Interviewer: What surface does this nanobody cover on its target, the 50S ribosomal protein L7Ae-like protein from a Clostridia bacterium?

The target sequence is: MLMHRLKDAEEKVVGYKQALKAIERGRAQLVFLADNAPENLRVSILEMCQNRGVAIVEVASMTDLGKACGIQVDASVAAILNPHHHNS

The starting nanobody is: QVQLVESGGGLVQAGGSLRLSCAASGSISSNNPMGWYRQAPGKQRELVAAIAGDGNIIYADSVKGRFTLSRDNAKNTVYLQMNSLKPEDTAVYYCNVQKLRLYWGQGTQVTVSS

In silico complex, binder last:
Amino acid sequence: MLMHRLKDAEEKVVGYKQALKAIERGRAQLVFLADNAPENLRVSILEMCQNRGVAIVEVASMTDLGKACGIQVDASVAAILNPHHHNS
Amino acid sequence: QVQLVESGGGLVQAGGSLRLSCAASGSISSNNPMGWYRQAPGKQRELVAAIAGDGNIIYADSVKGRFTLSRDNAKNTVYLQMNSLKPEDTAVYYCNVQKLRLYWGQGTQVTVSS
Repeated sequence: MLMHRLKDAEEKVVGYKQALKAIERGRAQLVFLADNAPENLRVSILEMCQNRGVAIVEVASMTDLGKACGIQVDASVAAILNPHHHNS
Repeated sequence: QVQLVESGGGLVQAGGSLRLSCAASGSISSNNPMGWYRQAPGKQRELVAAIAGDGNIIYADSVKGRFTLSRDNAKNTVYLQMNSLKPEDTAVYYCNVQKLRLYWGQGTQVTVSS
């Protein structure tokens, strides 16, 4: 399951601002976005992911996403990051 | 605004193969991620495979090595070649394209019998 990949991911960010920065900087491999997150946050993430071609996985609730991230609070957005290494 | 046409589902014996197709119409480009999700009865919908705008392909661990996603950019069409099918692959498979929101196809049933 992809949610298990988020839970086990060594390099991830949790939260709207951190995810947005990661997407903008080309660091986000896969973005998780909660269906019940505030609409303005959802729109901003979707727009940035569209601009960068980053895939989004929708998650049913912020509660489910928070649990998948291993935190005791709700999360609206999370991202698994690309490995830092890059061959040309 | 965006419309998706899925095809290729059906009934197949375990070990068999199927090829799913999904053509997207409307205002999209190769920069818009496309992919396949599936939902079995009583389970949450899960990503099977997706191709990002940069061409990178992401597979669920459960299908890696058995399923191959490809994209024809000229036709805005993705294909999912499903080999070595198992009964646990039985689900409704949904095509998806990502723009300013996620667009979904109506789904196609894949049933793998033992």

Designer: It covers a helix around target Gln50, the loop from Gly53 to Ala55, the following strand, and a neighbouring patch at Leu2 and Leu30. Numbering is sequential along each chain, without an antibody scheme. Every structure and effect here is computed, not measured. Each step is compared with the reference, the best design so far.

Interviewer: Describe the change in predicted affinity resulting from Leu100Asn.

Designer: Predicted affinity rises. In CDR3, Leu100 rests against target Glu47 and Gln50 and makes a backbone hydrogen bond to Gln50, whereas asparagine only grazes Leu46 and Gln50. Meanwhile, framework Tyr37 gains packing and a hydrogen bond with target Glu58, and framework Arg45 forms a salt bridge to it. The benefit may come from those contacts. This becomes the reference.

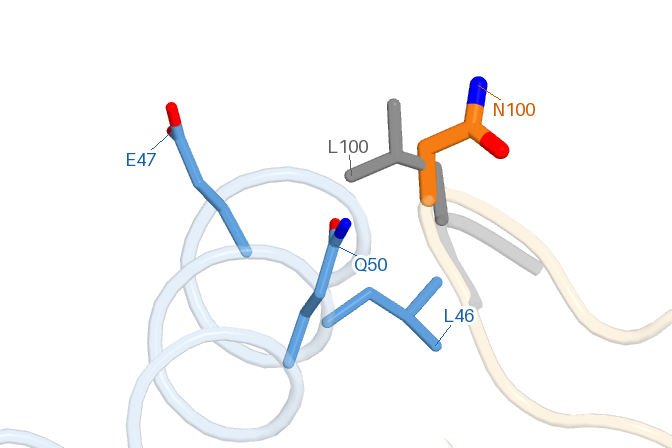
Leu100Asn beside target Leu46, Glu47 and Gln50, with the old side chain gray, the new one orange and target residues blue. Here and below, any dashes link polar atoms that lie close in one sampled model; some don't hold up in repeat predictions, and the text doesn't count them.

Interviewer: Rate Gln98Arg as a modification to the binder's binding.

Designer: Very harmful, most likely. Gln98 in CDR3 hydrogen-bonds to the backbone of target Val54 and Ile56 and lies against Ala55 and Ile56. With arginine, no reliable bound arrangement emerges. A longer, charged side chain probably cannot reproduce the amide's fit.

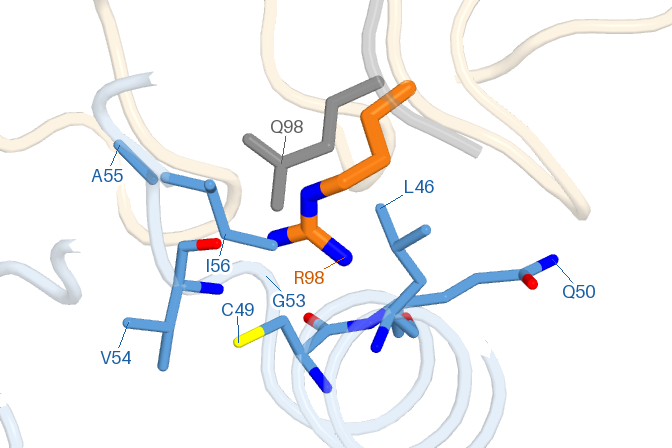
Gln98Arg laid onto the reference pose, near target Val54, Ala55 and Ile56.

Interviewer: Should Gly53His go into the affinity-maturation round?

Designer: No; it is predicted to undermine binding badly. The binder's Gly53, in CDR2, makes a backbone-to-backbone hydrogen bond with the target's own Gly53. The histidine variant has no dependable placement on the target, so its contacts cannot tell us why.

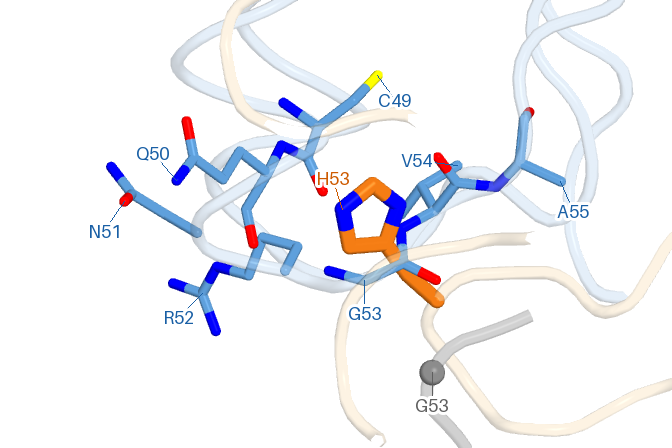
Gly53His laid onto the reference pose, near target Arg52, Gly53 and Val54.

Interviewer: Is binding to the target preserved in the Leu102Val variant?

Designer: No, predicted binding is greatly reduced. Leu102 in CDR3 sits against target Leu46 and Glu58, and with valine the complex becomes uncertain. Valine is also hydrophobic, but it is shorter and branches nearer the backbone, so it may fail to span those residues.

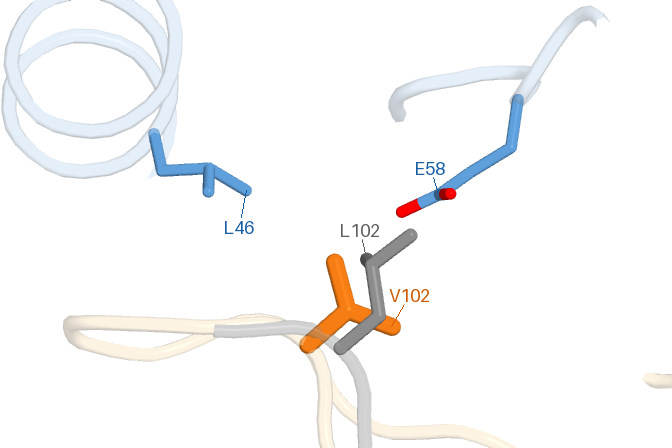
Leu102Val with target Leu46 and Glu58.

Interviewer: Would Gln98Asn hurt how this binder sticks to the target?

Designer: Yes, it's predicted to hurt severely. Asparagine keeps the amide but is one carbon shorter, and no convincing complex results. I infer that the amide needs glutamine's reach to meet the backbone of target Val54 and Ile56.

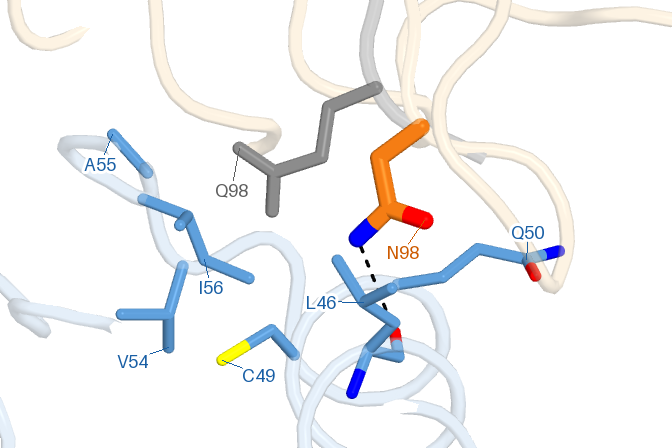
Gln98Asn near target Val54, Ala55 and Ile56.

Interviewer: Describe the change in predicted affinity resulting from Arg101Lys.

Designer: Predicted affinity holds steady. Either side chain at this CDR3 position just brushes target Leu46, and both are positively charged. Binder Asn100 picks up a backbone hydrogen bond to target Gln50, with no evident benefit. The reference keeps arginine.

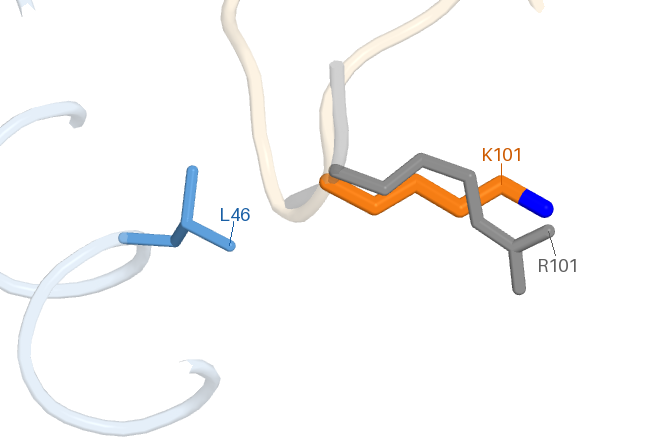
Arg101Lys beside target Leu46.

Interviewer: Rate Gly53Ala as a modification.

Designer: Harmful, most likely. Alanine touches target Gly53, but the backbone hydrogen bond goes. Binder Asn31 and Tyr37 also lose hydrogen bonds to the backbone of target Gln50 and Ile56, respectively, and binder Pro33 leaves target Gly53. A methyl group seems to offer too little in return.

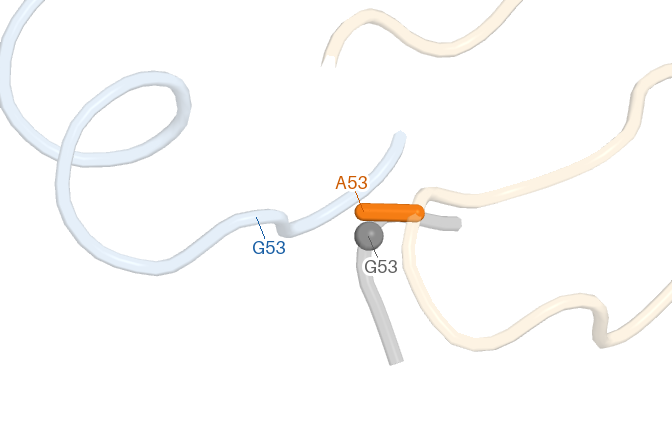
Binder Gly53Ala opposite target Gly53.

Interviewer: Should Gly53Phe go into the maturation round?

Designer: Yes; it is predicted to boost binding. It gives up the same contacts as alanine, but its ring spreads across target Gly53, Val54 and Ala55. Framework Asp61 also gains packing and a hydrogen bond at target Met1. Target glycine has no side chain, so a flat ring can lie close to the backbone, which plausibly repays the losses. Histidine's result suggests that not just any ring will do. Phe53 joins the reference.

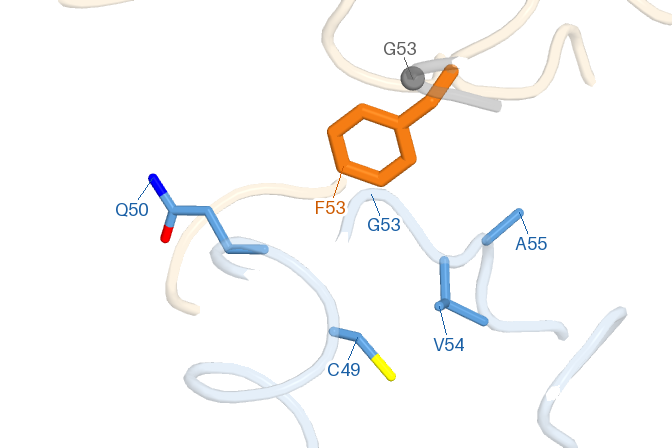
Gly53Phe with target Gly53, Val54 and Ala55.

Interviewer: Is binding preserved in the Phe53Trp variant?

Designer: No, it's predicted to be reduced. Tryptophan covers the same loop residues, reaches target Gln50 and adds a hydrogen bond to the Val54 backbone. Those extra contacts don't explain the decline, though the larger ring may fit less comfortably. Phenylalanine stays.

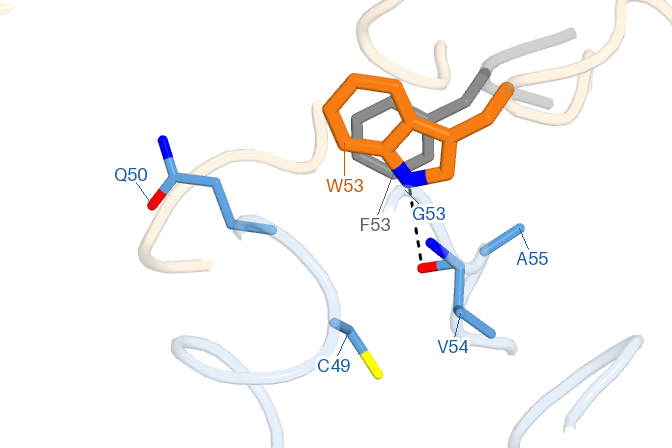
Phe53Trp with target Gln50, Gly53, Val54 and Ala55.

Interviewer: Would Asn32Gln hurt how the binder sticks?

Designer: No, it should help, according to the prediction. Asn32 in CDR1 has no lasting contact with the target, while glutamine hydrogen-bonds to target Gln50. The extra carbon apparently brings the amide within range. The reference now carries Gln32 alongside Phe53 and Asn100.

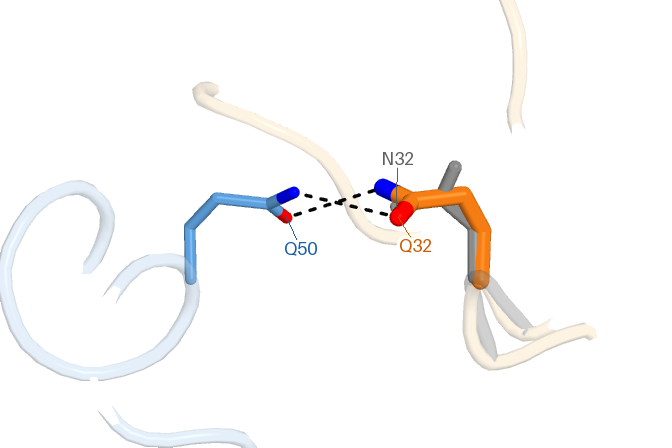
Asn32Gln with target Gln50.

Interviewer: Describe the change in predicted affinity from the reversal, Asn100Leu.

Designer: Predicted affinity stays about level. Leucine regains its packing against target Glu47 and Gln50, replacing asparagine's faint contacts with Leu46 and Gln50. Asparagine's earlier advantage therefore seems to depend on the rest of the binder, which has since changed. Asn100 remains in the reference.

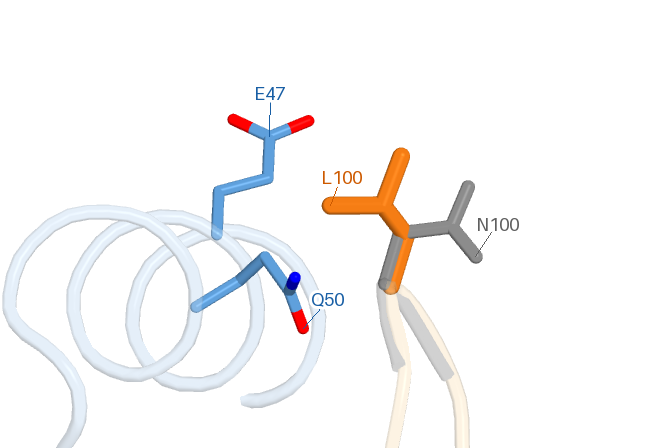
Asn100Leu beside target Glu47 and Gln50.

Interviewer: Rate Gln98His as a modification.

Designer: Very harmful, most likely. As with arginine and asparagine, there is no trustworthy bound structure. Histidine can form hydrogen bonds, but its rigid ring presumably cannot present them to target Val54 and Ile56 as glutamine does. Both length and geometry appear to matter.

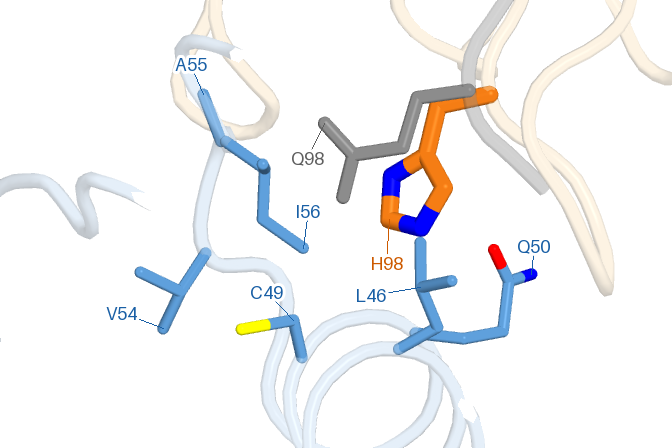
Gln98His laid onto the reference pose, near target Val54, Ala55 and Ile56.

Interviewer: Should Arg101Ala go into the maturation round?

Designer: Optional; predicted binding seems unaffected. Alanine skims target Leu46 just as arginine does. Removing the charge and most of the side chain makes little difference, suggesting that neither contributes much. The reference is unchanged.

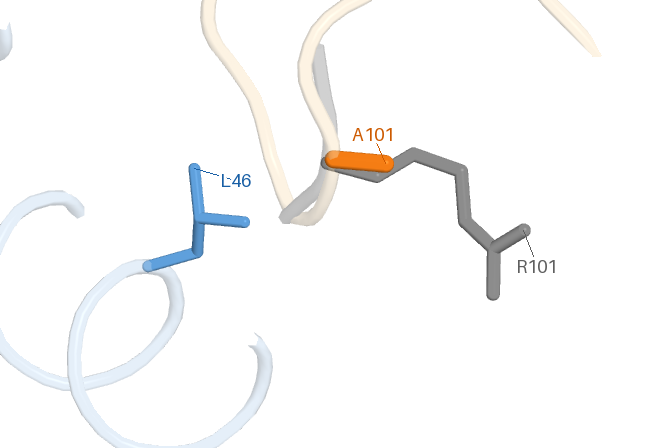
Arg101Ala beside target Leu46.

Interviewer: Is binding preserved in the Ile58Phe variant?

Designer: Preserved and improved, in the prediction. Ile58 in CDR2 contacts target Leu2 and Leu30; phenylalanine keeps both and adds Gln29. Binder Asp61 trades its hydrogen bond to the Met1 backbone for one to Leu2, and binder Leu47 loses touch with target Leu2. The broader ring probably covers this largely hydrophobic patch more fully. Phe58 enters the reference.

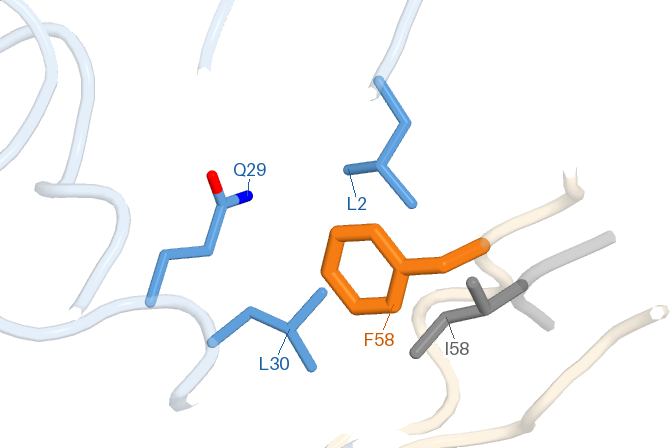
Ile58Phe with target Leu2, Gln29 and Leu30.

Interviewer: Would Gln32Thr hurt how the binder sticks?

Designer: Yes, it's predicted to hurt. The hydrogen bond to target Gln50 disappears, and threonine finds no stable partner. Binder Phe53, which touches Gln50 in the current reference, loses that contact too. Like asparagine, threonine is polar but probably too short, so glutamine stays.

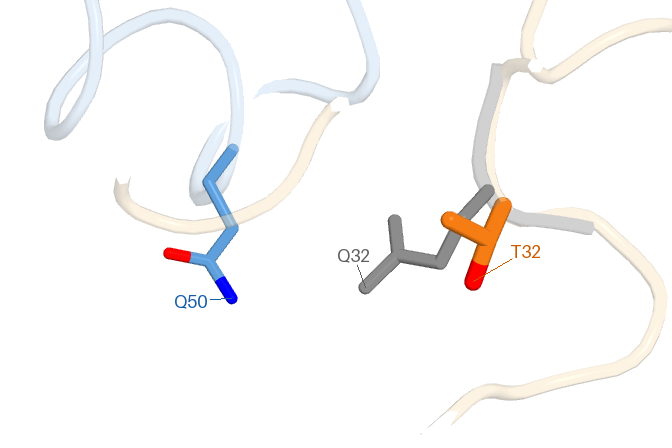
Gln32Thr with target Gln50.

Interviewer: Describe the change in predicted affinity resulting from Phe53Ile.

Designer: Predicted affinity falls sharply. Phenylalanine lies across target Gln50, Gly53 and Val54, whereas isoleucine retains only Gly53. Binder Gln32 also loses its hydrogen bond to Gln50. Hydrophobicity alone seems insufficient, since a branched side chain cannot supply the ring's flat face. The edit is dropped.

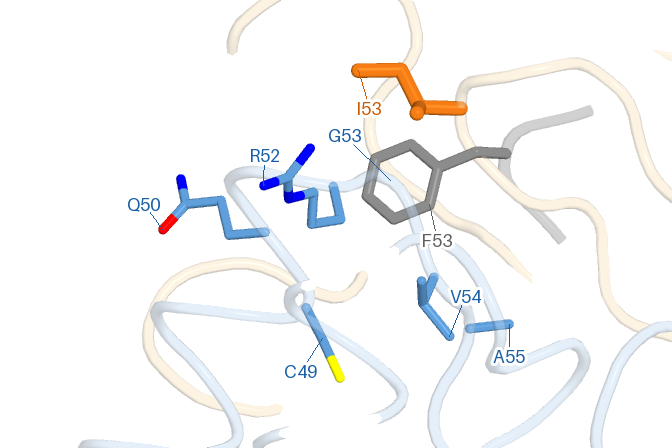
Phe53Ile with target Gln50, Gly53 and Val54.

Interviewer: Which design comes out best overall?

Designer: The one carrying Asn32Gln, Gly53Phe, Ile58Phe and Leu100Asn. Its predicted binding is far better than the starting design's, and its interface is modelled with confidence.

Its sequence is: QVQLVESGGGLVQAGGSLRLSCAASGSISSNQPMGWYRQAPGKQRELVAAIAFDGNIFYADSVKGRFTLSRDNAKNTVYLQMNSLKPEDTAVYYCNVQKNRLYWGQGTQVTVSS

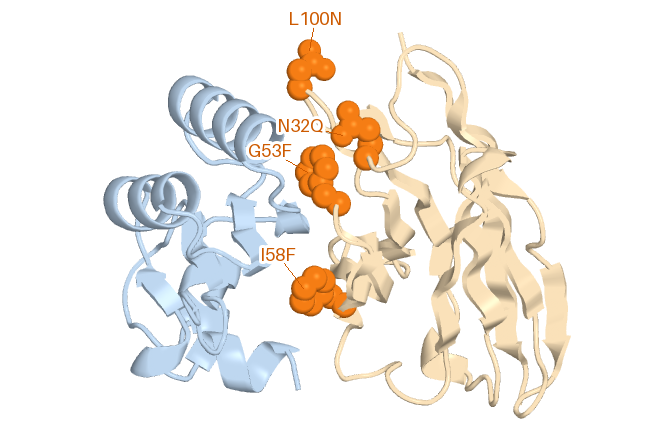
The final complex, with the target pale blue, the binder pale orange and the side chains that differ from the start as orange spheres.

Interviewer: What does this target want from a binder?

Designer: The predictions favor glutamine at binder position 98 to meet the backbone of target Val54 and Ile56, and leucine at 102 to span target Leu46 and Glu58. They favor phenylalanine at 53, lying over the target loop, and at 58, covering target Leu2, Gln29 and Leu30. At 32, they prefer a glutamine long enough to reach target Gln50.

The framework contributes modelled contacts too, though no edit tests them directly: Tyr37, Arg45 and Trp104 gather around target Glu58, and Asp61 meets the target's N-terminus. Binder position 101 is tolerant, and position 100 accepts asparagine or leucine once Phe53 and Gln32 are present.

The predictions argue against replacing Gln98, shortening the side chains at 32 or 102, or putting alanine, histidine, isoleucine or tryptophan at 53. Reach and shape appear to matter more than simply adding contacts.